Designing a minibinder against a replicative helicase loader/inhibitor

The target, a replicative helicase loader/inhibitor from uncultured Oscillibacter sp., or possibly one domain of it: MTFEETGIIMDILKTAYPQFYSGPNAPDRVKTLRLWAEMFARDGVALVAAAVKALIESDSKGFPPHIGAVKEKLRFISGGNEITEAEAQCH

The starting binder, 82 residues long: SLEELMELAEEIVERIFYEEYADRLDLSPEIKELLVEQIKNQAVFMVRPEFEERGGLSEEEVIEMVEDFVRENVELILKSQQ

This is the structural model for those sequences.
Amino acid sequence: MTFEETGIIMDILKTAYPQFYSGPNAPDRVKTLRLWAEMFARDGVALVAAAVKALIESDSKGFPPHIGAVKEKLRFISGGNEITEAEAQCH
Amino acid sequence: SLEELMELAEEIVERIFYEEYADRLDLSPEIKELLVEQIKNQAVFMVRPEFEERGGLSEEEVIEMVEDFVRENVELILKSQQ
């Protein structure tokens, strides 16, 4: 995803984890955007958003997902397109 | 103190990242610096609520908790580069 698309992902995370992204140890926004844009350069923003939202939904401790967790979720989604097939089966 | 434990958390992240993982990651030096900085920010964020919930933390508890966090995060990143 591009640097601009990474802004969409960071806005999702900031809304879900304001204590981390707006707290006393909040990371610099530009540095965070550069890091995530590079780490997910070959990934589409739609899939990254889906992975991030899934991790937020399953989070029971209020802890923001780290890059490794998002990478793992993307491998799972990309490897099987499992969400789409599960939806079809449920109908 | 909480501040000392937060500094310990940062030291553990830096040590593990650069001693065990940095040479194995296919990332530029600049991106590695940004990554370790984010991991430090998350580790520090993890320490405070645990300190408050437990009424304090020993250095050993901080070491274990932060090491587990760093290794889990970076191992998953390494796997994604496979």

The target's site combines helical surfaces, bearing F20, K31, L35, W36, E38 and M39, with a loop running from K61 to H66 and the helix that follows it. The binder meets it mainly through its second and third helices. Every structure and outcome here reflects a computer model's view of the interface, and none comes from an experiment. Each variant is made from the running best and compared with it, and its mutations are kept only if it takes the lead.

1. E37R with F45L is predicted to be harmful. The binder's E37 forms a salt bridge with target K31, which the positively charged arginine cannot replace. Binder F45 lies against target Q19, F20, F63 and P64, whereas leucine reaches only F20. Either loss could be responsible.

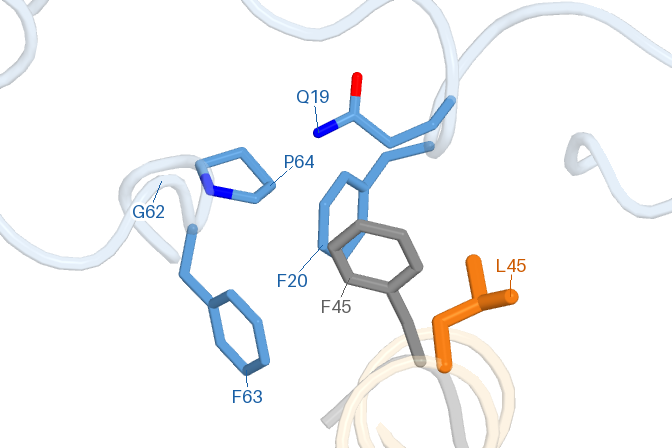
F45L beside target Q19, F20, F63 and P64, with the old side chain gray, the new one orange and the target's residues blue. Throughout, dashed lines are the polar contacts of just the one model drawn; a bond that most other predictions lack is treated as absent in the text.

2. F45Y with K79L leaves predicted affinity about level. Tyrosine keeps the aromatic ring and all the partners of the phenylalanine, so the added hydroxyl seems tolerated. Binder position 79 only grazes target R75 as either lysine or leucine.

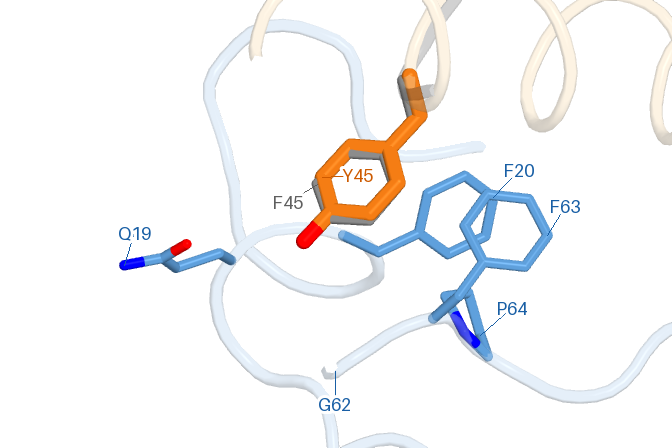
F45Y with target Q19, F20, F63 and P64.

3. With F45M and I77L, computed binding goes down. Methionine, like leucine, retains only target F20, and the binder's N41 and Q42 also lose touch with that ring. L77 preserves contact with target M39 and I67 and adds G68, making position 45 the likelier cause.

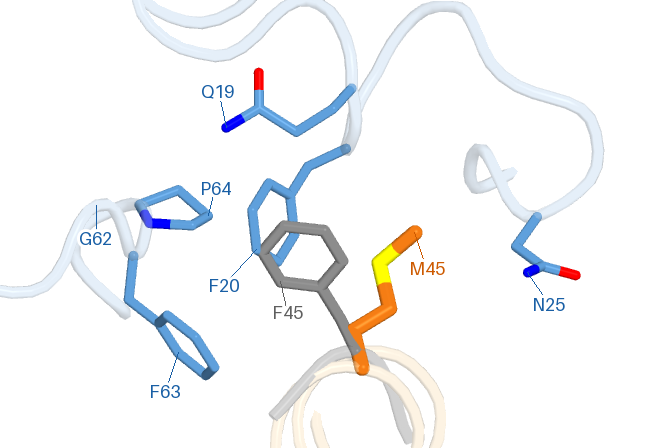
F45M with target Q19, F20, F63 and P64.

4. Q38H with N41I is predicted to boost binding. Histidine maintains the hydrogen bond to target W36 and the contact with target L35, giving up some packing on W36 while reaching P27. Isoleucine stays on target F20 and also meets P27. Covering this nonpolar proline may explain the gain, though the credit cannot be divided. This variant becomes the running best.

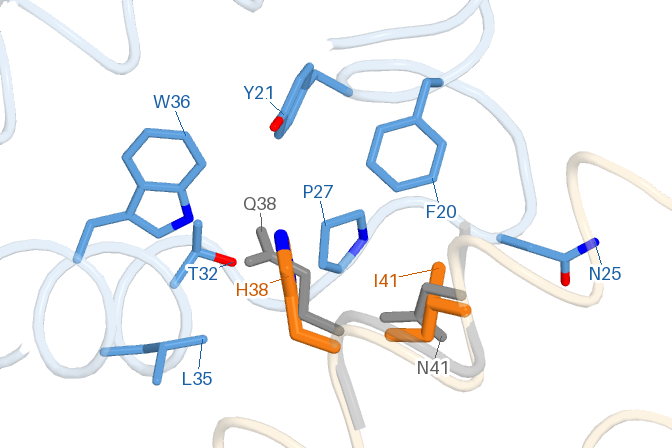
Q38H and N41I among target F20, P27, L35 and W36.

5. E37A with F45L comes out behind in the prediction. Alanine removes the salt bridge to target K31 without introducing a positive charge, and L45 again holds only target F20. Charge repulsion is therefore not needed for a loss, but the shares of the missing bridge and the missing ring remain unknown.

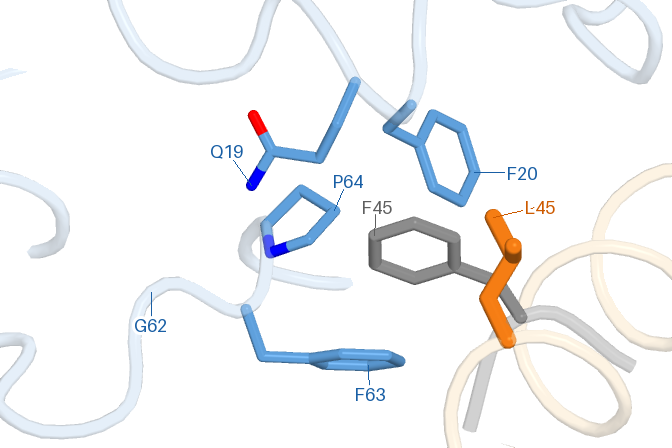
F45L near target Q19, F20, F63 and P64.

6. On P49K, predicted affinity rises. The binder's proline has no lasting contact with the target, while lysine lies against target G62 and F63, although binder F69 leaves F63. The lysine's long hydrocarbon stem plausibly covers the loop, and removing a proline may also steady the second helix. K49 joins the running best.

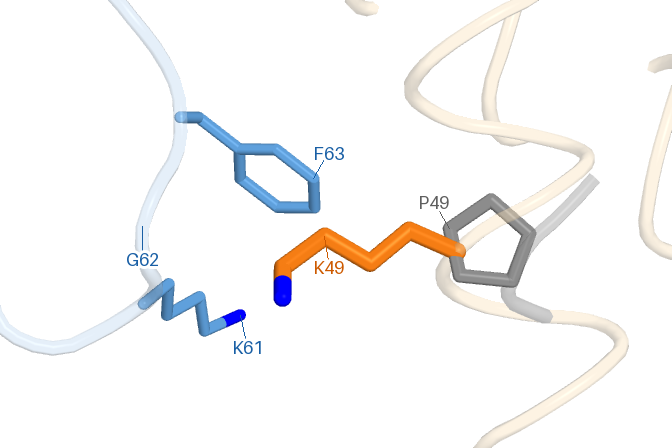
P49K beside target K61, G62 and F63.

7. H38Y is predicted to be harmless, with no clear gain. Tyrosine keeps the histidine's contacts, adds a hydrogen bond to target Y21, and packs against target T32, W36 and I67. The richer set of contacts does not account for the flat result, and H38 stays.

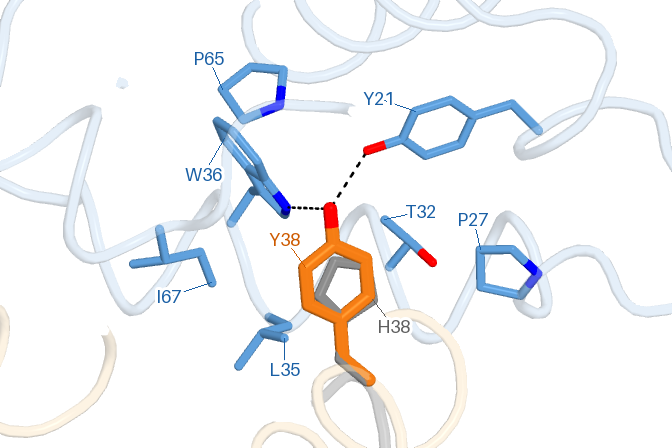
H38Y among target Y21, P27, T32, L35, W36 and I67.

8. V13T with I41P is predicted to diminish binding. Binder position 13 has no persistent target contact before or after. P41 still touches target F20, but both it and binder H38 lose target P27. A proline in mid-helix lacks a backbone hydrogen bond donor and may distort the binding face, while the more polar threonine could weaken the binder's own fold.

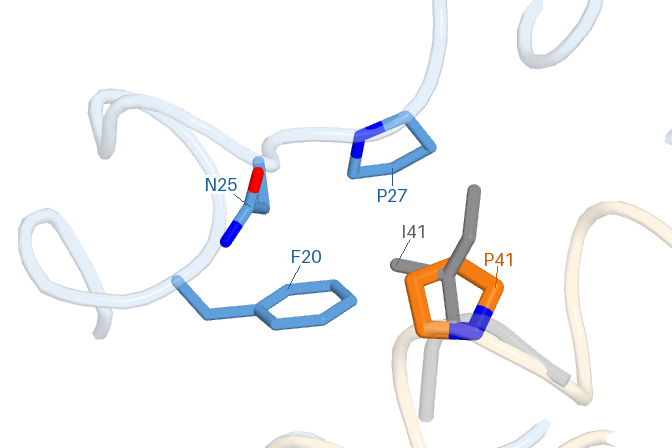
I41P with target F20, N25 and P27.

9. For Q42Y with F45Y, predicted affinity falls. The binder's Q42 rests on target F20 and H66. Y42 extends to F63, P64 and P65 as well, and forms hydrogen bonds with Y21 and the P65 backbone, while Y45 loses target Q19. Since F45Y is tolerated in variant 2, suspicion falls on Y42 or on crowding between the tyrosines.

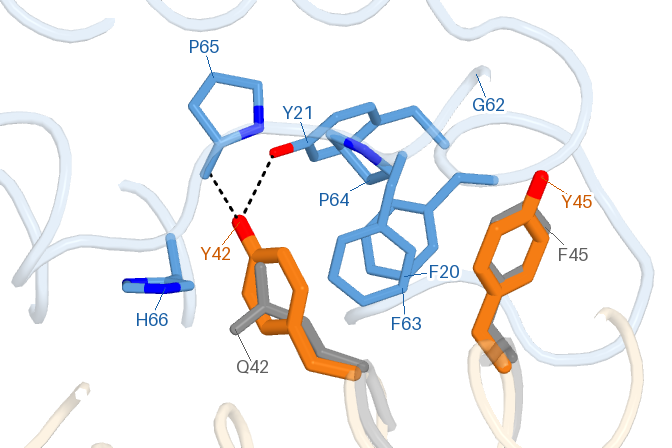
Q42Y and F45Y against target F20, Y21 and the loop from G62 to H66.

10. R48Q makes little difference to computed binding. Arginine and glutamine both merely brush target N25, so the positive charge at this peripheral binder position appears dispensable.

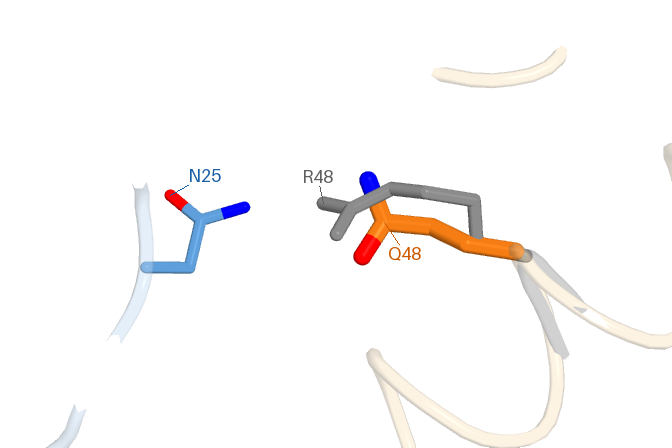
R48Q near target N25.

11. H38W with E72T comes out behind in the prediction. Tryptophan spreads beyond target P27 and L35 onto F20, Y21, T32, W36 and I67, but loses the hydrogen bond to W36 that glutamine, histidine and tyrosine all make. Binder position 72 hardly meets target H66 in either form. The lost bond or the extra bulk is a plausible cause, though E72T cannot be excluded.

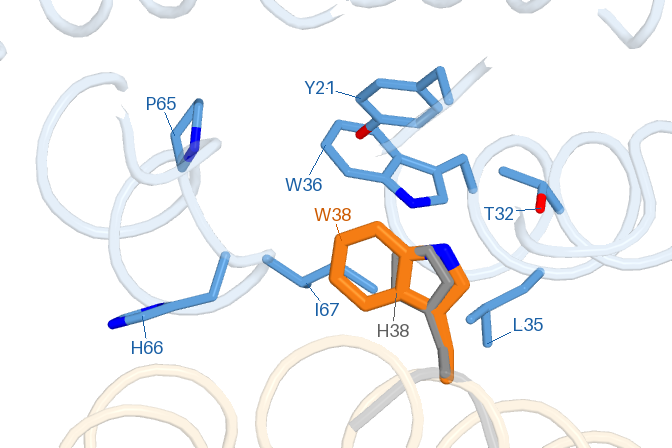
H38W among target Y21, T32, L35, W36 and I67.

12. With I31D and F45M, computed binding goes down sharply. The binder's I31 packs against target E38, and aspartate puts a negative charge beside that acid. M45 again keeps only target F20, and binder K49 loses target F63. The drop exceeds that of variant 3, which also contains F45M, suggesting that repulsion compounds the loss of the ring.

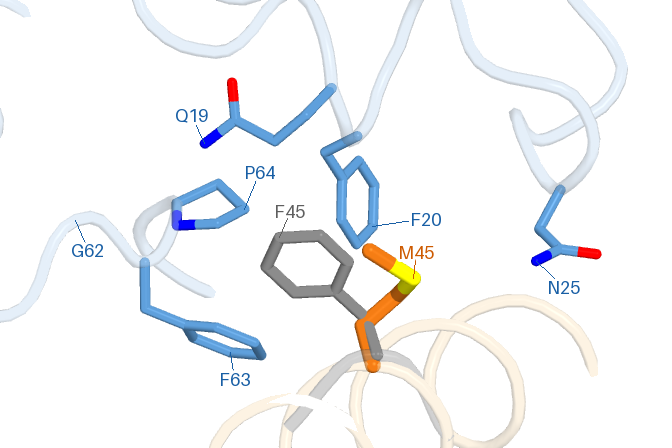
F45M beside target Q19, F20, F63 and P64.

13. R48W is predicted to be harmless but no improvement. Tryptophan exchanges the arginine's faint contact with target N25 for packing on target Q19. As in variant 10, this edge of the interface seems to matter little, and R48 remains.

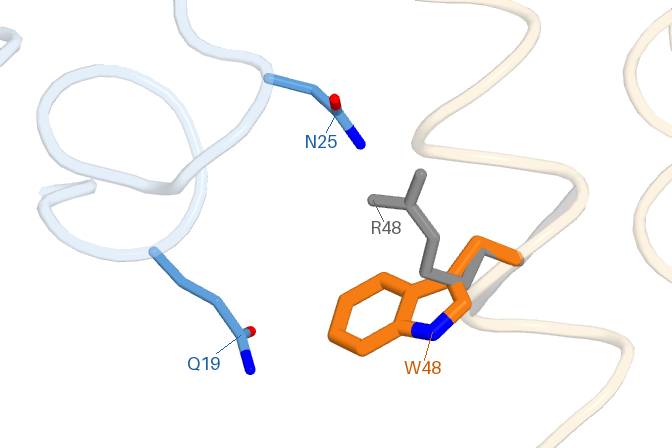
R48W with target Q19 and N25.

14. F69L with N73L is predicted to be harmful. The binder's F69 packs on target H66, which L69 scarcely reaches. L73 still touches H66 but cannot make the asparagine's hydrogen bonds to it or to the target's G68 backbone. Binder H38 also trades target P27 and W36 for H66 and I67, so the damage may extend beyond the mutated positions.

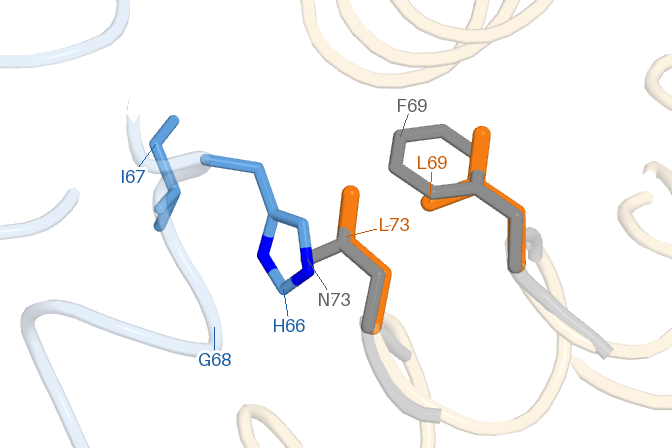
F69L and N73L beside target H66, I67 and G68.

15. Predicted affinity falls with L35Y and K79Y. The binder's L35 sits against the target's own L35, and tyrosine adds target M39 and I67. Y79 stays on target R75 while removing the lysine's like-charge pairing. Both changes look favorable, so the contacts leave the loss unexplained.

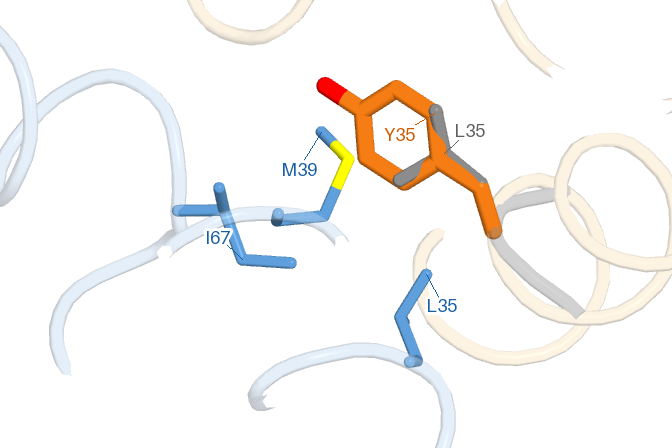
L35Y against target L35, M39 and I67.

16. I41Q with N73D is predicted to be helpful. Glutamine keeps the isoleucine's contacts with target F20 and P27, although binder H38 leaves P27. D73 retains packing on target H66 and the hydrogen bond to the G68 backbone, but loses the bond to H66. Its negative charge may suit the start of the target helix, where backbone NH groups are exposed. Binder Q42 also gains hydrogen bonds to the backbone of target P64 and P65. Neither mutation can be credited alone, and both enter the running best.

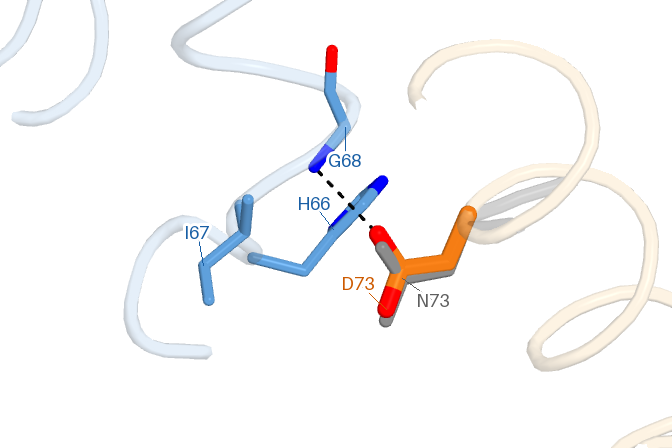
N73D beside target H66, I67 and G68.

17. Q42S is predicted to diminish binding. The binder's glutamine packs on target F20 and H66 and bonds to the backbone of P64 and P65. Serine, apparently too short to span the gap, only skims F20. A new hydrogen bond from binder D73 to target H66 does not compensate.

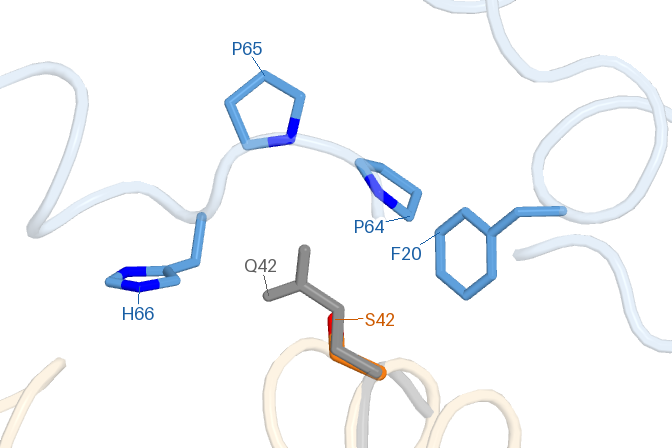
Q42S with target F20, P64, P65 and H66.

The best design overall is variant 16, which carries Q38H, N41Q, P49K and N73D. It comes out far ahead of the start in the prediction, and its interface is modelled with confidence.

Its sequence: SLEELMELAEEIVERIFYEEYADRLDLSPEIKELLVEHIKQQAVFMVRKEFEERGGLSEEEVIEMVEDFVREDVELILKSQQ

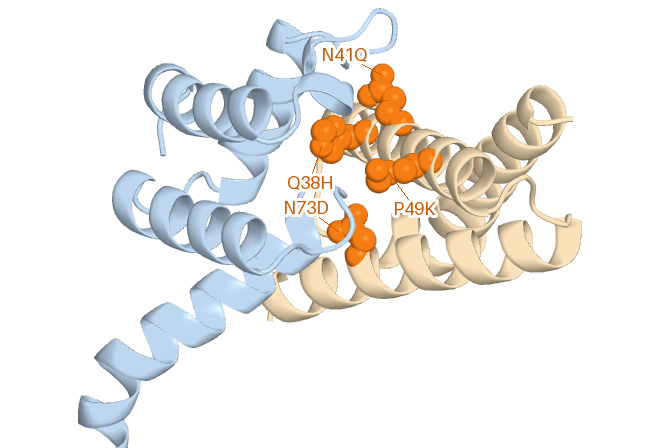
The final complex, with the target pale blue, the binder pale orange and the side chains that differ from the start shown as orange spheres.

For this target, the predictions favor an aromatic ring at binder position 45, set against target Q19, F20, F63 and P64, with lysine at 49 extending the cover to G62 and F63. They favor moderately sized polar residues nearby: histidine at 38 bonding to target W36, with tyrosine an even exchange, and glutamine at 42 reaching the loop backbone. Binder position 41 accepts glutamine or isoleucine against target F20 and P27. On the third helix, the favored arrangement is phenylalanine at 69 on target H66 and aspartate at 73 accepting a hydrogen bond from the target's G68 backbone. The best design also keeps binder I31, L35 and I77 as nonpolar contacts and E37 opposite target K31, though none is tested alone. Binder position 48 is permissive.

The predictions argue against leucine or methionine at binder position 45 and serine at 42. On evidence from paired mutations, they also discourage an acid at 31, proline at 41, leucines at 69 and 73, tryptophan at 38, and tyrosine at 35 or 42. Larger side chains often touch more of this target without raising predicted affinity.